# Fitting a minibinder to a bacterial metal-sensitive regulator

A glutamate stands in the middle of this binding site, offering a charged tip for salt bridges and a carbon stem for nonpolar neighbours. It belongs to the target, a bacterial metal-sensitive transcriptional regulator, which faces a helical minibinder of 91 residues. All structures and changes in binding here are predictions, not measurements.

Target sequence: MARAATICLPHVYLDPEVEKELQDRLSRIEGHVRGVRRMLTEQATCEDLLLQLAAIRSALTQVQARLLENHIETCVADAVRRGRGRKALDHLKSALAQVMKMQ

Starting binder: GIEPYVREADATISDGKRVLGQGRADPESVRILSQIGARFQSLLRRLIAKVDELREAGAPEDVQFAFQELLIKVSLAYARFKREFRRLLNQ

Computed backbone of the complex, before any changes:
């Protein structure tokens, strides 16, 4: 089989390029969160804190959307076309529910 | 059948690409894009329900497959739409 996994199980398959992109985005989010922690101790305004938290949420939404896109492209579509899609579709429904909750 | 779902999917995907392609982040454009996002979500929820309904009913496999493929198509388009919409807002 050209891809490593025959069945789309809980662990994520990521092309190296996609993994690097997601790791870079998460690293930036991590730094952003640390910045907000410092703002709490440096008497930042509530409005400034809320603005930063909204930006962090937006960055997480982009990570989630990219992860979903990768999952559909690498796993779900192939499993359905090969007639083995029931479990992959169940996982897609769950992932879609999470992405639709985030703004 | 599936034809109303296909038409709605094609329209929603096309509208999303067109408005995103304009590259505008003014309040009216954001409102329109938010409405297109809601159309995606409504369609996805209905497609998920339809796929479950057809499976539970033991519908012919070609009918089940057609709706599953449409769900996948719309899911992929939605993921791309959401990523592009967020990128536009973060400019």
């Amino acid at each position: 089989m050209a891809r490593a996994a025959t069945i789309c199980l809980p662990h994520v398959y990521l092309d190296p390029e996609v993994e690097k992109e997601l790791q870079d985005r998460l690293s930036r989010i991590e730094g952003h969160v640390r910045g907000v922690r410092r703002m709490l101790t440096e008497q930042a305004t509530c409005e400034d804190l809320l603005l930063q938290l909204a930006a962090i949420r937006s960055a997480l939404t982009q990570v989630q959307a990219r992860l979903l896109e990768n999952h559909i492209e690498t796993c779900v579509a192939d499993a359905v076309r090969r007639g083995r899609g029931r479990k992959a579709l169940d996982h897609l429904k769950s992932a879609l529910a999470q992405v639709m909750k985030m703004q | 059948g599936i034809e109303p779902y296909v038409r709605e999917a094609d329209a929603t995907i096309s509208d999303g690409k067109r408005v995103l392609g304009q590259g505008r982040a003014d309040p009216e454009s954001v409102r329109i894009l938010s409405q297109i996002g809601a159309r995606f979500q409504s369609l996805l929820r209905r497609l998920i329900a339809k796929v479950d309904e057809l499976r539970e009913a033991g519908a012919p496999e070609d009918v089940q497959f057609a709706f599953q493929e449409l769900l996948i198509k719309v899911s992929l388009a939605y993921a791309r739409f959401k990523r592009e919409f967020r990128r536009l807002l973060n400019q």

That glutamate is target E69. The binder's third helix runs across it, while the second lies along target K93, L96 and M100. Each variant makes one or more swaps in the parent, meaning the best binder so far.

## Along the two contact helices

Q: What does D52Q do in the binder's second helix?

A: The modelled interaction gets much weaker. Binder D52 forms a salt bridge with target K93, which neutral glutamine cannot keep. The variant cannot be placed reliably on the target, however, so its contacts are unknown and the lost charge is not an established cause. The parent keeps D52.

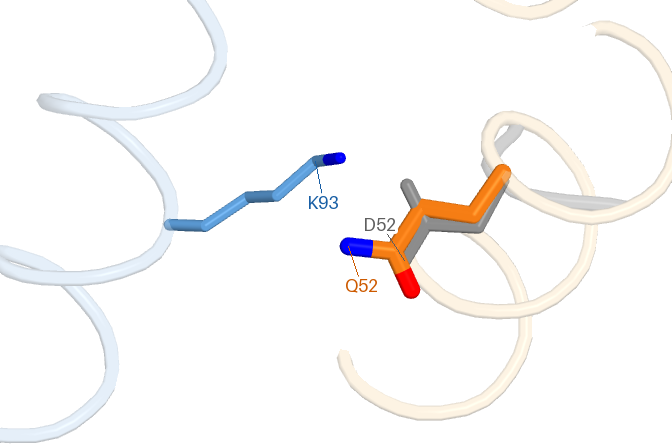
D52Q near target K93, with the variant overlaid on the parent's pose, the old side chain gray, the new one orange and target residues blue. Dashes in these pictures mark polar contacts in a single prediction; the description keeps to bonds found in a majority of the models.

Q: How does S75A fare in the third helix?

A: Computed binding holds about level, and the swap is set aside. Binder S75 rests against target L92 and L96, whereas alanine touches only L96. Dropping a hydroxyl suits leucine neighbours, but the reduced contact may offset that.

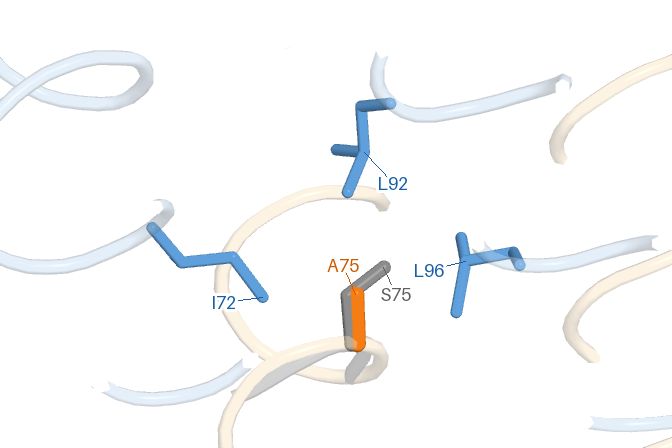
S75A among target I72, L92 and L96.

Q: Further along that helix, what comes of R83M?

A: The predicted effect is neutral, so arginine stays. Binder R83 lies against target A65 and R66 and pairs with target E69; methionine retains only the R66 contact. Losing attraction to the glutamate may be balanced by losing repulsion from the target's arginine.

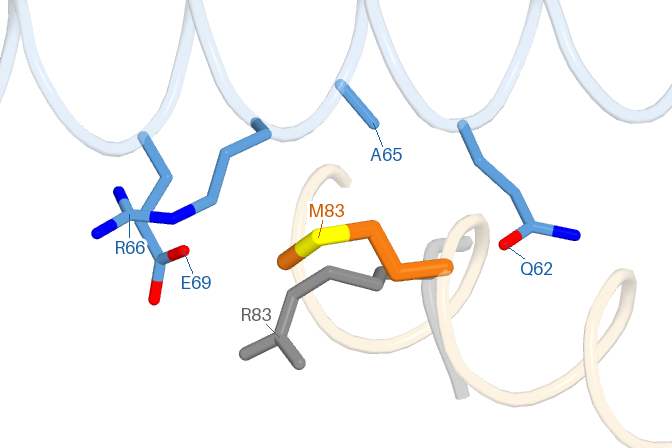
R83M with target Q62, A65, R66 and E69.

## The far end of the third helix

Q: What follows when K82L replaces a lysine with leucine?

A: Computed binding goes up, and this variant becomes the parent. The lysine touches target T61 and V99 and hydrogen bonds to the backbone of target M102. Leucine instead leans on target Q103. Meanwhile, binder I72 reaches target L89, and binder R86 gains a hydrogen bond to Q103. A compact, uncharged side chain may help the helix settle.

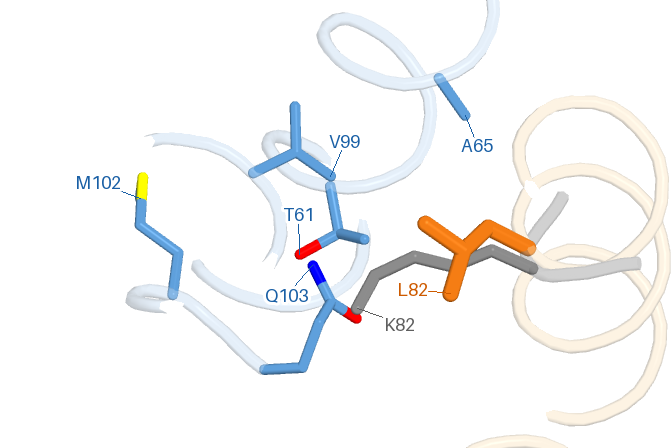
K82L beside target T61, V99, M102 and Q103.

Q: Does reversing a charge with R87E matter?

A: The modelled interaction is about as strong as before, and the parent stands. Binder R87 only grazes target Q62. Glutamate forms a salt bridge with target R25, while a backbone hydrogen bond between binder R83 and Q62 disappears. The gain and loss may cancel.

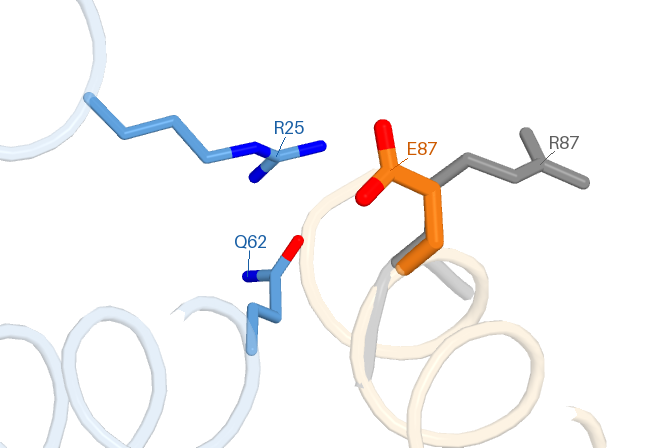
R87E with target R25 and Q62.

Q: One position earlier, what does R86H do?

A: The predicted effect is strongly positive, giving a new parent. Binder R86 contacts target T61 and Q62 and hydrogen bonds to target Q103. Histidine still touches T61 and Q62, adds a backbone hydrogen bond with Q62, and both touches and hydrogen bonds to target S58. Binder N90 also gains a bond to the backbone of target A55. The small polar ring probably fits this surface more closely than a long arginine.

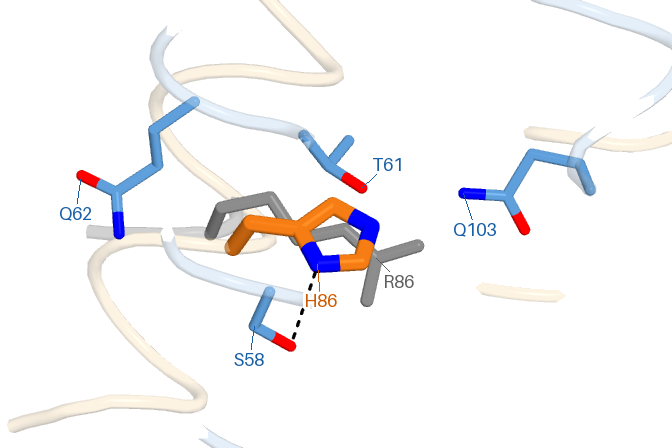
R86H among target S58, T61, Q62 and Q103.

Q: With that histidine next door, how does R87E fare?

A: Computed binding again hardly moves. Where arginine skims target Q62, glutamate rests against it and pairs with target R25, and binder H86 adds a backbone hydrogen bond with target S58. Polar groups must shed water to pair, which may consume the gain. The swap is not kept.

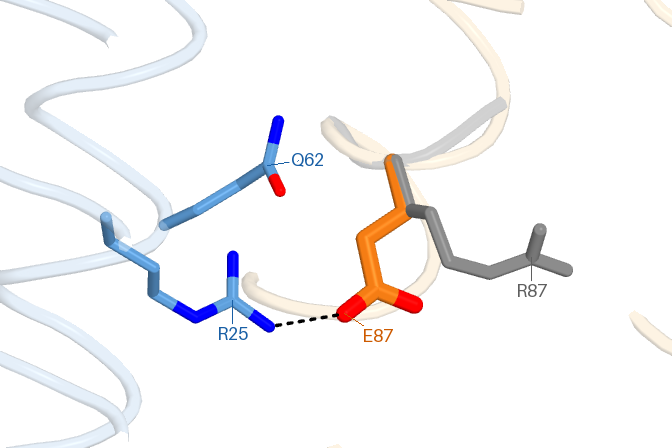
R87E in the histidine-bearing parent, near target R25 and Q62.

## The central face and its borders

Q: Back on the second helix, what is the effect of R55K?

A: The predicted effect is negligible, and R55 remains. This binder arginine presses against target R86, close to the positive charges of both that residue and target K93. Lysine scarcely reaches R86, so it may relieve repulsion while giving up packing.

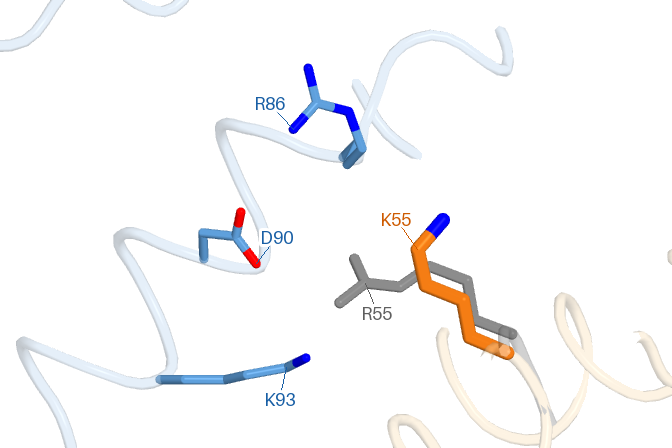
R55K near target R86, D90 and K93.

Q: What happens when D15E, S75A and A79L arrive together?

A: The modelled interaction gets stronger, and all three pass into the parent. Binder position 15, in the first helix, has no lasting target contact before or after. Binder A75 again keeps target L96 and loses L92. At binder position 79, leucine retains alanine's contacts with target L68 and E69 and extends to A65.

Elsewhere, binder L82 gains target T61, and binder R83 pairs with target E21 while nearing the like-charged R25. Binder I72 loses target L89, and binder H86 loses its backbone bond with target Q62. Fuller packing by L79 is a plausible explanation, but no variant isolates it.

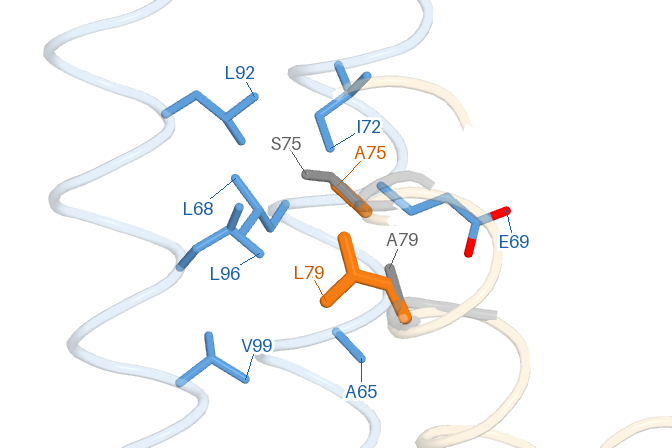
A79L and S75A with target A65, L68, E69, L92 and L96.

Q: How does the second helix respond to Q41I?

A: Computed binding is essentially unchanged, so glutamine stays. Both side chains lie against target M100. Isoleucine is a natural partner for methionine, but apparently offers little beyond what glutamine already supplies.

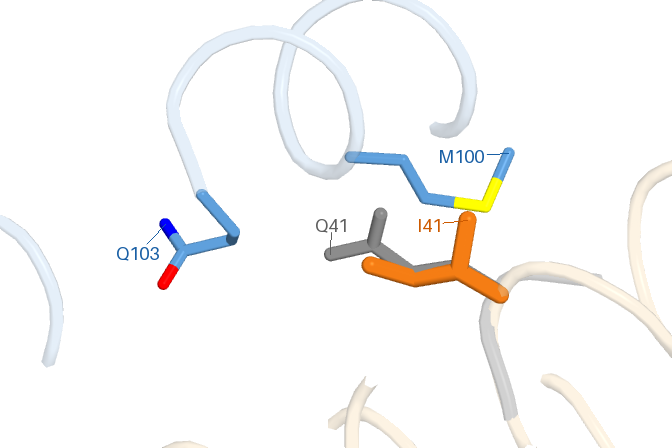
Q41I beside target M100 and Q103.

Q: And Q41W, at the same position?

A: Computed binding goes down, and the variant is dropped. Tryptophan also meets target M100, but binder L82 loses touch with target T61. The bulky ring finds no new partner and may nudge the neighbouring helix out of place.

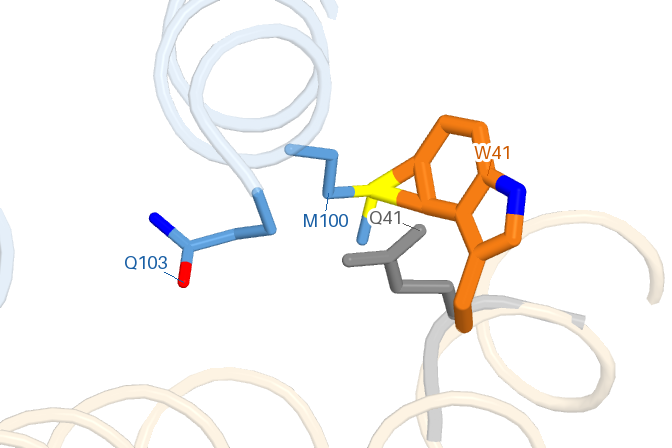
Q41W beside target M100 and Q103.

## The length of the third helix

Q: What do I72Y, H86Y and N90H do in combination?

A: The predicted effect is strongly negative, and none is kept. At binder position 72, tyrosine keeps target V76 and V80 but trades A77 for L89 and L92. Binder Y86 retains target T61, Q62 and Q103 but loses histidine's packing and hydrogen bond with S58. Binder H90 takes up S58, abandoning asparagine's hold on target A55. The larger rings may fit poorly, though this variant cannot divide the blame.

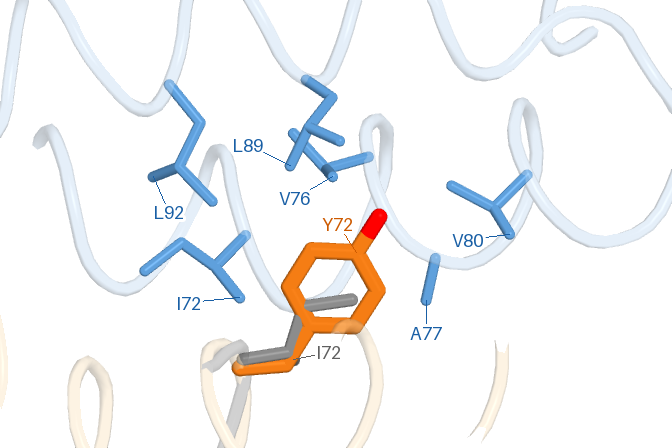
I72Y from the combined variant, with target V76, A77, V80, L89 and L92.

Q: What does an aromatic ring bring in R87W?

A: The modelled interaction stays much the same, as does the parent's lead. Tryptophan, like arginine, only brushes target Q62, and binder L82 slips off target T61. There seems to be little surface here for a ring to cover, and R87 is retained.

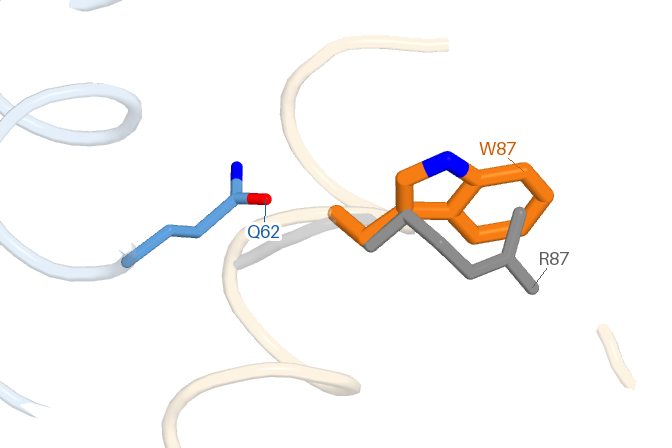
R87W near target Q62.

Q: How does R83Q compare with the parent?

A: Computed binding is about equal, and the swap is passed over. Glutamine keeps target A65 and R66, replacing salt bridges to target E21 and E69 with a hydrogen bond to E69. It also avoids repulsion from target R25 and R66. Among such mixed charges, arginine may have little net advantage.

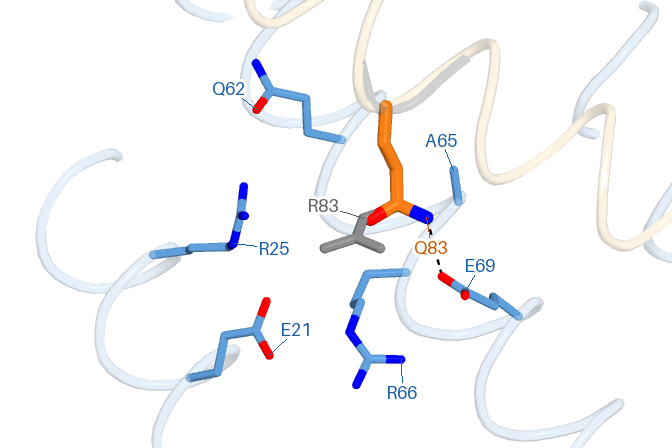
R83Q among target E21, R25, A65, R66 and E69.

Q: What does I72Y do alone?

A: The modelled interaction gets weaker, so isoleucine stays. Tyrosine again exchanges target A77 for L89 and L92, and binder A75 loses target L96. The long, hydroxyl-tipped ring may prop the helix away from this nonpolar patch. The drop is smaller than in the combined variant, suggesting that H86Y, N90H or both add to the harm there.

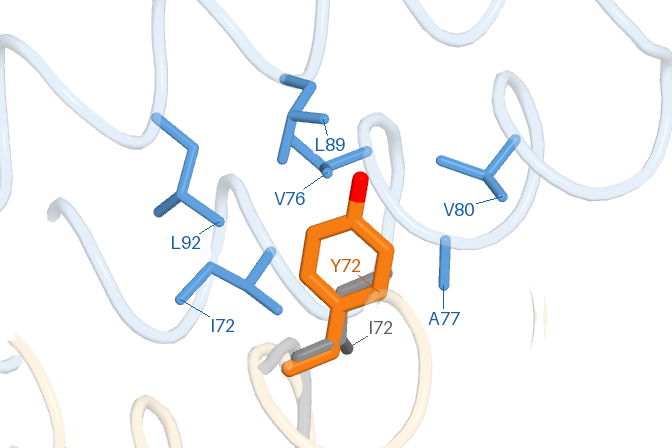
I72Y alone, with target V76, A77, V80, L89 and L92.

Q: What about L82M, one nonpolar side chain for another?

A: The predicted effect is negative, and leucine is retained. Leucine spans target T61 and Q103, while methionine touches target V99 and Q103. Other variants lose T61 without a clear cost, so that loss alone is a poor explanation. Leucine's branched, less flexible shape may matter.

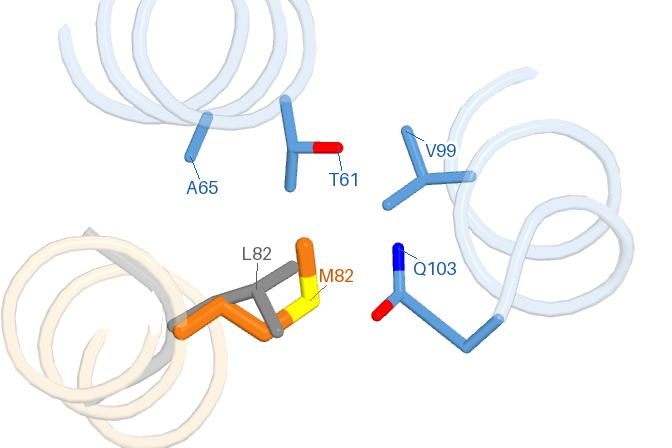
L82M with target T61, V99 and Q103.

## Charged positions at the rim

Q: Where do V6E, R83I and R87E together leave the design?

A: Computed binding stays roughly where it is, and the parent is unchanged. Binder position 6 has no persistent target contact either way. Binder I83 keeps target A65 and R66 without arginine's attractions or repulsions, and binder E87 pairs with target R25. Binder R80 loses its packing against target E69 and its salt bridge to E73. These rearrangements appear to even out.

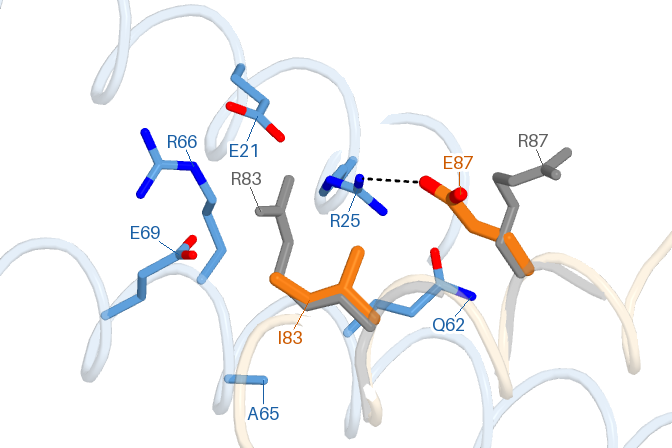
R83I and R87E with target E21, R25, A65, R66 and E69.

Q: In the second helix, what results from D52M?

A: The predicted effect is close to nil, and aspartate stays. Methionine replaces the salt bridge to target K93 with packing against that lysine, while binder R55 gains a hydrogen bond to the backbone of target R86. A negative charge is therefore dispensable here. Nonpolar contact may compensate in a way glutamine cannot.

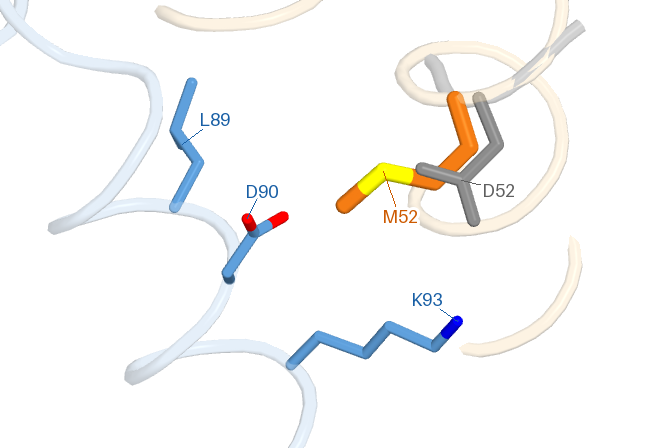
D52M near target L89, D90 and K93.

## What this target wants

The best design carries D15E, S75A, A79L, K82L and R86H. Its modelled interaction is much stronger than the starting binder's, and its interface is predicted with confidence.

Final binder: GIEPYVREADATISEGKRVLGQGRADPESVRILSQIGARFQSLLRRLIAKVDELREAGAPEDVQFAFQELLIKVALAYLRFLREFHRLLNQ

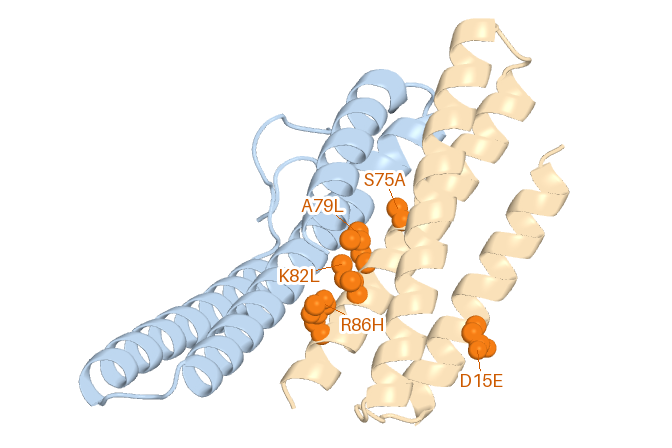
The final complex, with the target pale blue, the binder pale orange and side chains that differ from the start as orange spheres.

The predictions favor a third helix with aliphatic side chains facing the target: binder I72 against target V76, A77 and V80, and binder L82 against target T61 and Q103. Binder L79, over target A65, L68 and E69, fits this pattern, though it is supported only as part of a group. The largest predicted gain comes from a compact polar ring, binder H86, beside target S58, T61 and Q62.

On the second helix, the predictions accept aspartate or methionine at binder position 52, opposite target K93, and glutamine or isoleucine at 41, opposite target M100. Binder positions 55, 75, 83 and 87 tolerate the swaps tried, and an added salt bridge to target R25 brings no clear computed benefit. The choices to avoid, as modelled, are glutamine at 52, tryptophan at 41, tyrosine at 72 and methionine at 82, with particular caution about combining that tyrosine with larger rings at 86 and 90.